The starting design is a nanobody modelled against an acetyltransferase family protein from Burkholderia, where it lies across a strand and a neighbouring helix. All structures and effects on binding described here come from prediction, and none has been measured.

Target sequence: MLPHPCLAECDGRVAGYAYATPYRPRSAYRHTIEDSIYIDDAQRGRGIGSALLAALIARCEAGPWRQMIAVIADGGTGGSTSLHRAFGFEPAGTLKAVGFKHGRWIDTALLQRTLGDGARTQPASPAPAASR

Starting nanobody: QVQLQESGGGSVQAGGSLRLSCVASGSISNILSIDWYRQAPGKQRELVAGIFDNGIKIYGDFVKGRFTISRDNAKNTVYLQMDSLKPEDTAVYYCAAIDRESPTRIPNYWGHGTQVTVSS

A model of the two together, with the target as the first chain:
Amino acid sequence: MLPHPCLAECDGRVAGYAYATPYRPRSAYRHTIEDSIYIDDAQRGRGIGSALLAALIARCEAGPWRQMIAVIADGGTGGSTSLHRAFGFEPAGTLKAVGFKHGRWIDTALLQRTLGDGARTQPASPAPAASR
Amino acid sequence: QVQLQESGGGSVQAGGSLRLSCVASGSISNILSIDWYRQAPGKQRELVAGIFDNGIKIYGDFVKGRFTISRDNAKNTVYLQMDSLKPEDTAVYYCAAIDRESPTRIPNYWGHGTQVTVSS
Repeated sequence: MLPHPCLAECDGRVAGYAYATPYRPRSAYRHTIEDSIYIDDAQRGRGIGSALLAALIARCEAGPWRQMIAVIADGGTGGSTSLHRAFGFEPAGTLKAVGFKHGRWIDTALLQRTLGDGARTQPASPAPAASR
Repeated sequence: QVQLQESGGGSVQAGGSLRLSCVASGSISNILSIDWYRQAPGKQRELVAGIFDNGIKIYGDFVKGRFTISRDNAKNTVYLQMDSLKPEDTAVYYCAAIDRESPTRIPNYWGHGTQVTVSS
């Protein structure tokens, strides 16, 4: 069950949002989640990304997840990469030239951090369910 | 080292309002944010709102403008104004704080909770 999205407000206006989605839909990956953060361009540089990522991580730590992945199309040098590194994400790789935008090929940086116990313990074994 | 005490819970009819207060004491100079979470029976605890030391406010999307978080630094108190309450807002509401030096970015400190009950 995914956490609800979070909204950031600055000066009485919505300035950004963050949410998490499954890394992959197969049950083997059910303990890995991917974060997404949007910040209004006019509101950049005001700490909004830090607030959103902090809130999202705190909520995900309360869940069953053990890894969080960031998939970042800034080539590894942009503000989103720097934000995630400040929150304990480490580089996990770069996918070269997988996007095309504004007349140029772009790389995607992959960053990763642990949640909870990470891989140190087995997850609780529950269970569930029917995959319908 | 940090103590959080909630107050202001109670029972109200749908459409009504409540204001929750969270008073922080102890070693509070290094707190990054003070948040409100809620937990209904059988559900996961979920973020309702948070306020950061730089004034940025975070809300869960289910709030939809009905709740407002605010802070009175002179009293070390964070408020949650809850308007247009619905029965699904019934839960125990917890104040929580994140220490700036926490490596996990999860709440380090929790209050004991205050019950909010909204009857239809």

Residues are numbered sequentially along each chain, not by an antibody scheme. The binder's Lys57 and Tyr59, in CDR2, and framework Asp61 form backbone hydrogen bonds with the target's Glu9, Leu7 and Pro5, respectively. Between them, binder Ile58 packs where the strand meets the helix, against target Cys6, Ala8, Ala51 and Leu52. Also in CDR2, Phe52 covers the target's Ala51 and Ala54, and Ile56 meets its Ile48. From CDR3, Arg105 rests on target Phe87 and Ile106 on target Ala58 and Glu61. Each variant is made from, and compared with, the best design so far, called the template.

The first variant carries Pro107Val, at a CDR3 proline that only grazes the target's Ala58. Predicted affinity increases greatly, and the variant becomes the template. Val107 makes no lasting contact with the target, but binder Ile98 now packs against Ala58. The benefit is therefore probably indirect: removing proline's backbone constraint may let the loop settle differently.

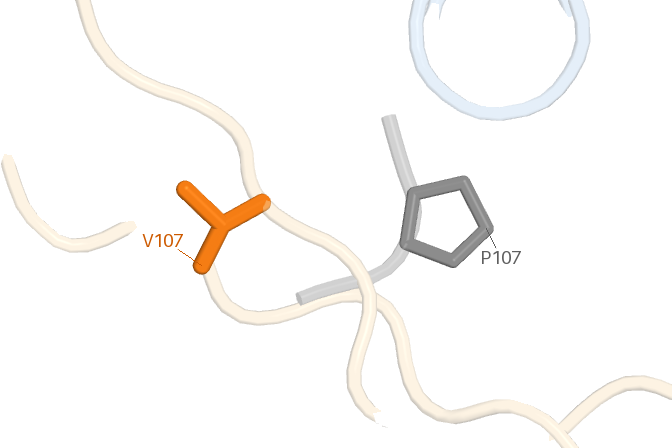
Pro107Val, with the old binder laid onto the new pose and no target residue near enough to draw; close-ups show old side chains in gray, new ones in orange and target residues in blue. Only one of the repeated predictions is pictured each time, with dashes for its possible hydrogen bonds; the text follows the consensus of the predictions, so the two can differ.

Ile58Asn replaces the CDR2 residue that sits against the target's Cys6, Ala8 and Leu52. This is expected to reduce affinity sharply, and the template is kept. No reliable binding arrangement emerges. Asparagine is close to isoleucine in size, but burying its amide among nonpolar side chains probably costs hydrogen bonds to water without replacing them.

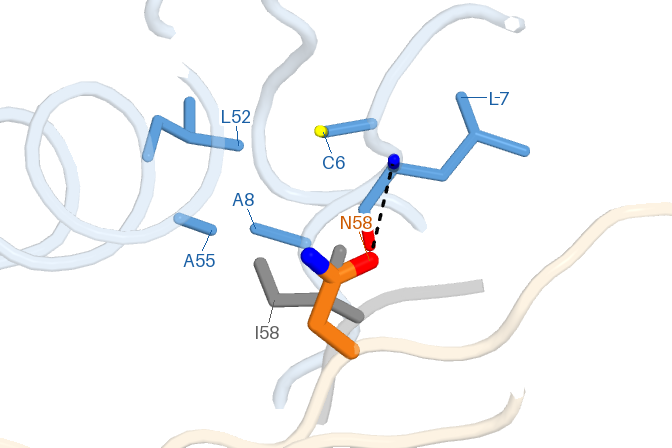
Ile58Asn with target Cys6, Leu7, Ala8, Leu52 and Ala55.

The next variant combines Ile56Phe, Thr104Ile and Ile106Gln. In the template, Ile56 touches target Gly47, Ile48 and Ala51, while in CDR3 Thr104 touches target Gly88 and Ile106 now lies on target Ala54, Ile57 and Phe87. The combination is predicted to diminish binding severely and is dropped. The complex cannot be modelled with confidence. A bulky ring at 56 and a polar group at 106 are both plausible causes, but the changes cannot be separated.

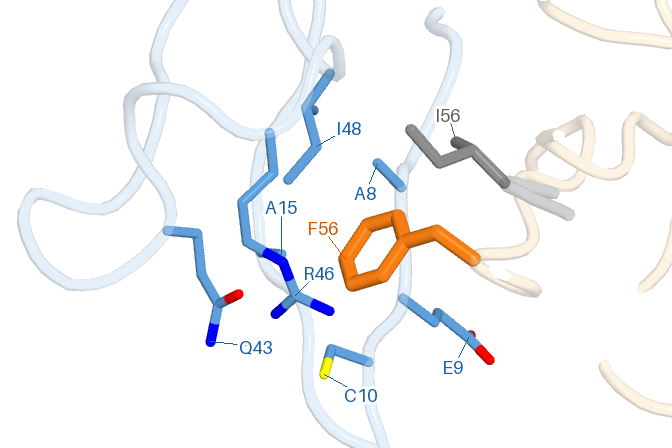
Ile56Phe with target Ala8, Glu9, Cys10, Ala15, Gln43, Arg46 and Ile48.

Ile106Leu alters only the branching of the side chain on the target's Ala54, Ile57 and Phe87. It is predicted to boost binding and is carried into the template. Leucine touches the same residues, so the contacts alone do not explain the gain. Branching one carbon farther from the backbone may fit this hydrophobic patch more comfortably.

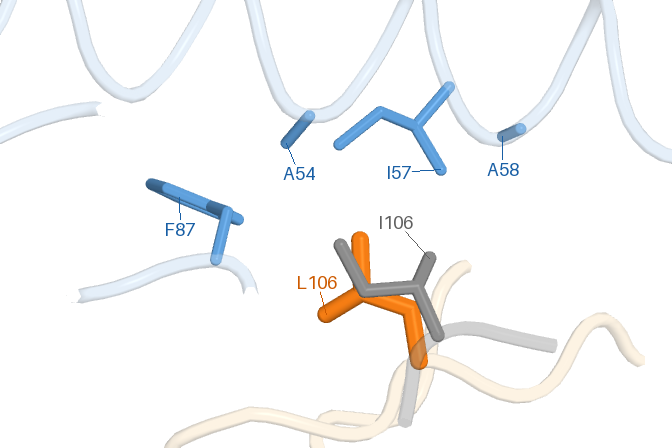
Ile106Leu with target Ala54, Ile57, Ala58 and Phe87.

Ile56Val shortens the CDR2 side chain that contacts target Ile48 and Ala51. Predicted affinity is essentially unchanged, so the template stands. Valine reaches both residues, which suggests that isoleucine's extra carbon contributes little.

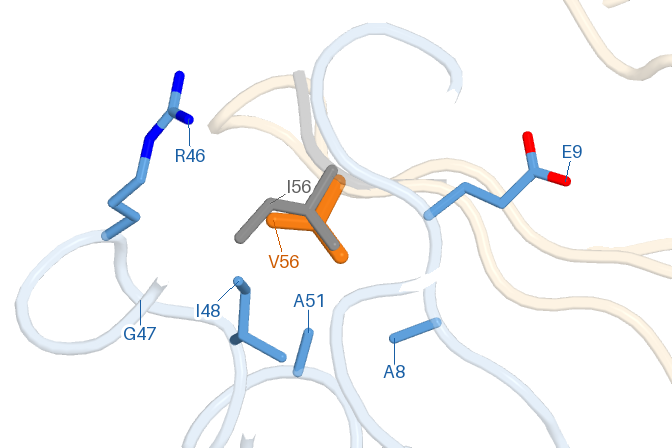
Ile56Val with target Ala8, Glu9, Arg46, Gly47, Ile48 and Ala51.

Ile56Tyr puts an aromatic ring in the same place, in exchange for the isoleucine on target Ile48 and Ala51. Predicted affinity decreases steeply, and Ile56 is retained. The nanobody has no dependable placement on the target. With valine tolerated, the likely problem is too little room for a ring near the start of the helix, which would also fit the earlier variant containing Phe56.

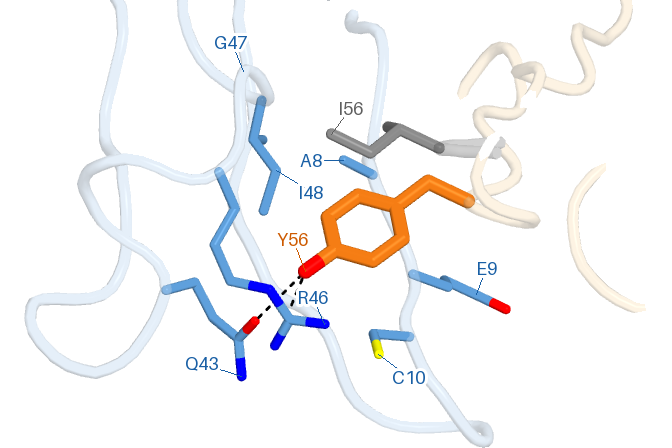
Ile56Tyr with target Ala8, Glu9, Cys10, Gln43, Arg46, Gly47 and Ile48.

Ile58Phe enlarges a binder residue whose steady partner in the current template is the target's Ala8. The change is expected to reduce affinity greatly and is not adopted. Again the binding geometry is uncertain. Hydrophobicity alone seems insufficient here: a rigid ring may crowd the space between strand and helix and disturb the backbone pairing on either side.

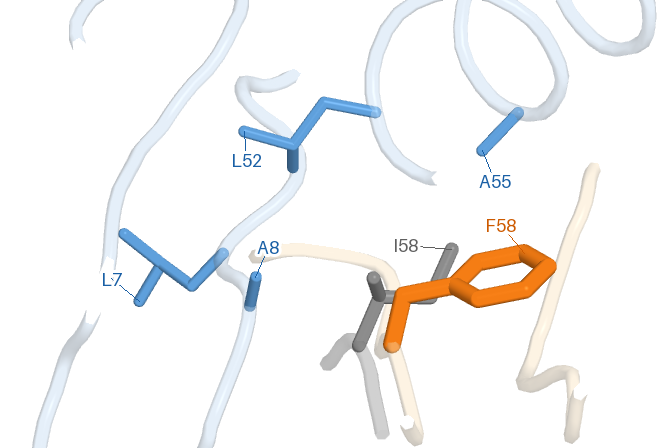
Ile58Phe with target Leu7, Ala8, Leu52 and Ala55.

Leu32Ile, Asn54Asp and Ile58Leu are then made together. Leu32, in CDR1, brushes target Ala54; Asn54, in CDR2, lightly touches target Arg46 and Gly47; and Ile58 rests on target Ala8. Predicted affinity decreases markedly, leaving the template in place. Ile32 has no persistent contact, Asp54 only skims Arg46 despite their opposite charges, and Leu58 packs against target Cys6, Ala8 and Leu52. These modest shifts do not account for so large a loss.

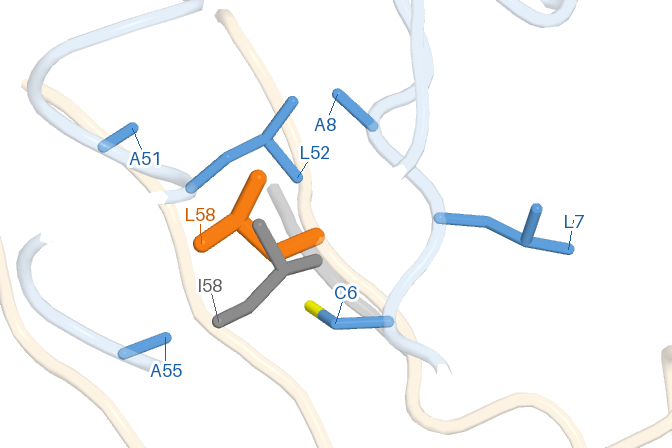
Ile58Leu with target Cys6, Leu7, Ala8, Ala51, Leu52 and Ala55.

Another variant joins Ile58Gly, Tyr59His and Asn108Ser. Besides Ile58 on target Ala8, this affects Tyr59, which pairs with the target's Leu7 backbone and lies against its Glu9, and CDR3 Asn108, at the fringe of target Ala58. The set is predicted to diminish binding greatly and is discarded. It yields no trustworthy model of the complex. Glycine removes a packing side chain and may loosen the paired backbone, although the other changes could contribute.

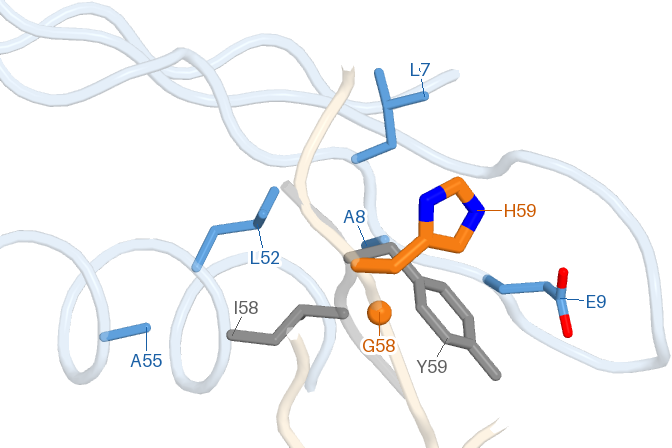
Ile58Gly and Tyr59His, laid onto the earlier design's pose, with target Leu7, Ala8, Glu9, Leu52 and Ala55.

Ile58Leu is next made alone, again replacing the isoleucine on target Ala8. Predicted affinity holds about level, and the template keeps Ile58. Leucine spreads over target Cys6, Ala8, Ala51 and Leu52, so broader contact need not bring an advantage. The earlier loss with Leu58 thus probably arises from Leu32Ile, Asn54Asp or an interplay among the changes.

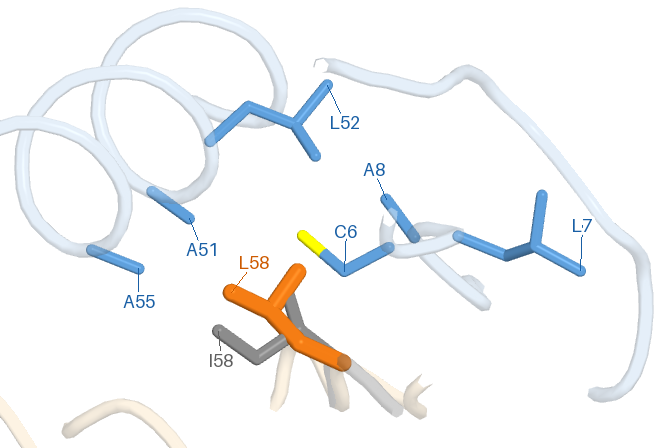
Ile58Leu as a single change, with target Cys6, Leu7, Ala8, Ala51, Leu52 and Ala55.

Thr104Ser removes a methyl group from the CDR3 residue lying against target Gly88. No appreciable effect on affinity is expected, and the change is not kept. Ser104 gives up that packing, while its backbone accepts a hydrogen bond from target Arg113. The two effects may roughly cancel.

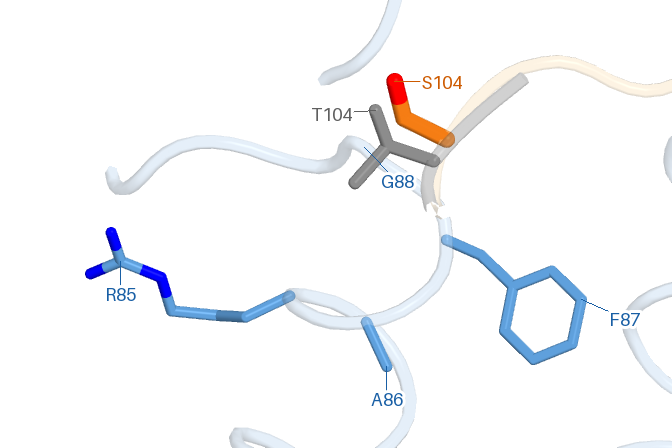
Thr104Ser with target Arg85, Ala86, Phe87 and Gly88.

Ile58Val, Ile98Leu and Thr104Asn together replace the binder residues touching target Ala8, Ala58 and Gly88, respectively. This variant is expected to enhance affinity and becomes the template. Val58 stays on Ala8, and Leu98 covers target Ala54 as well as Ala58. Asn104 packs against Gly88 and hydrogen-bonds to its backbone, while its own backbone bonds to target Arg113. Binder Asp61 also gains a hydrogen bond to target His4. Wider helix coverage and the added polar contacts could both help, but no single change can be credited.

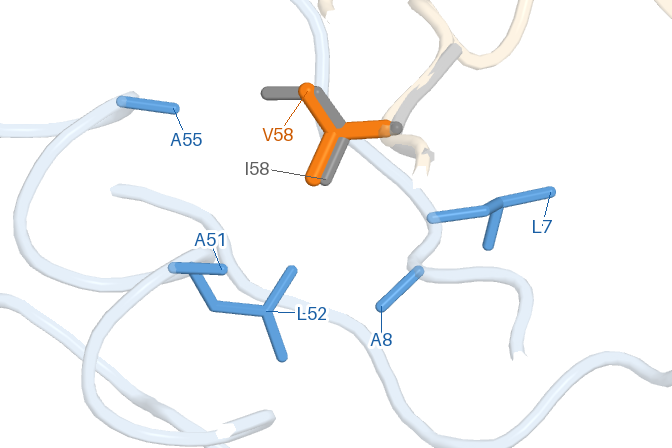
Ile58Val with target Leu7, Ala8, Ala51, Leu52 and Ala55.

Ile56Val is made on this template, where the isoleucine touches target Gly47, Ile48 and Ala51. Affinity is predicted to stay much the same, and Ile56 remains. Valine loses Gly47 but keeps the other partners, suggesting that the helix contacts are the ones that matter.

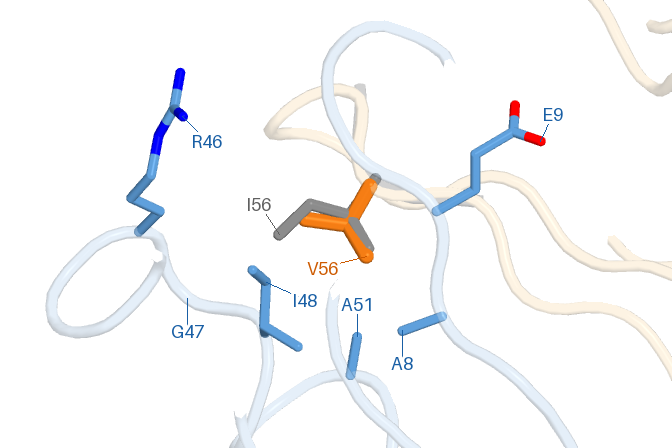
Ile56Val on the updated template, with target Ala8, Glu9, Arg46, Gly47, Ile48 and Ala51.

A further variant brings together Ile34Thr, Asn104Ser and Asn108Gln. Ile34, in CDR1, has no stable target contact, Asn104 bonds to target Gly88 and Arg113, and Asn108 just reaches target Ala58. Predicted affinity scarcely moves, and the template is unchanged. Thr34 likewise makes no regular contact, Ser104 keeps only the Arg113 bond, and Gln108 packs against Ala58. Binder Asp61 loses its bond to target His4, and binder Leu106 its contact with target Phe87. Either these lost interactions are individually modest, or the other changes compensate for them.

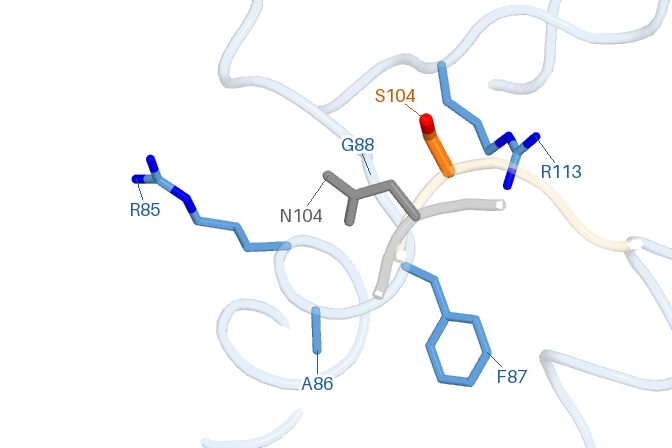
Asn104Ser with target Arg85, Ala86, Phe87, Gly88 and Arg113.

Lys57Glu, Val58Ser and Leu106Pro change the residue paired with the target's Glu9 backbone, the one on its Ala8, and the one on its Ala54, Ile57 and Phe87. Together they are predicted to diminish binding drastically, and none is kept. No convincing bound structure is obtained. Each is suspect: glutamate brings a like charge near Glu9, serine is polar in a nonpolar site, and proline reduces packing surface while constraining the loop.

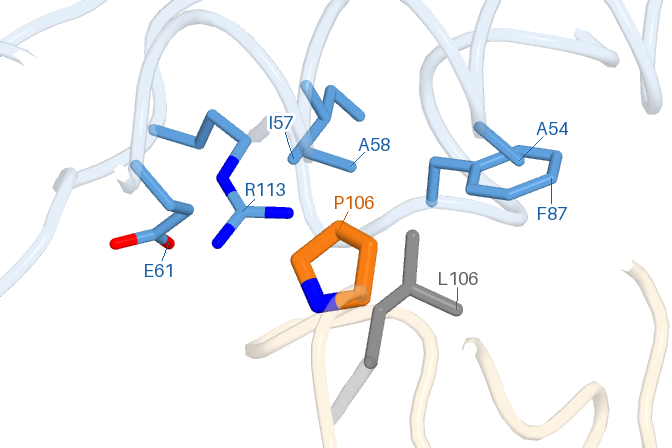
Leu106Pro with target Ala54, Ile57, Ala58, Glu61, Phe87 and Arg113.

The best design overall carries Ile58Val, Ile98Leu, Thr104Asn, Ile106Leu and Pro107Val. Its interface is modelled with confidence, and its predicted affinity is far higher than that of the starting nanobody.

Final nanobody: QVQLQESGGGSVQAGGSLRLSCVASGSISNILSIDWYRQAPGKQRELVAGIFDNGIKVYGDFVKGRFTISRDNAKNTVYLQMDSLKPEDTAVYYCAALDRESPNRLVNYWGHGTQVTVSS

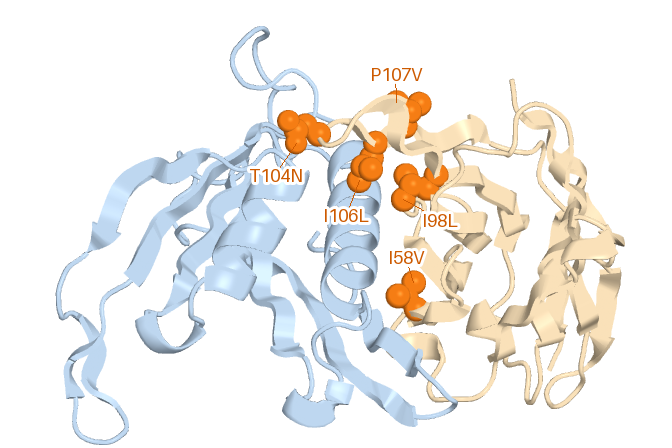
The final complex, with the target in pale blue, the binder in pale orange and side chains that differ from the start as orange spheres.

Against this target, the predictions favor a binder that keeps the backbone pairing of Lys57, Tyr59 and Asp61 with the target's Glu9, Leu7 and Pro5, and covers the adjacent helix with closely fitting hydrophobic side chains. Binder position 56 suits isoleucine or valine, and position 58 suits isoleucine, leucine or, in the combination tested, valine. Aromatic rings are disfavored at both, as is asparagine at 58, and every variant with glycine or serine at 58 also fares poorly.

In CDR3, the predictions favor leucine at 106 on the target's Ala54, Ile57 and Phe87, and valine over proline at 107, even without direct contact. Leu98 and Phe52 add cover on the helix, though their separate contributions are untested. Position 104 accepts small polar residues near target Gly88 and Arg113. Glutamine or proline at 106, and the pairing of Leu32Ile with Asn54Asp, appear only in variants with much lower predicted affinity and are best avoided until examined separately.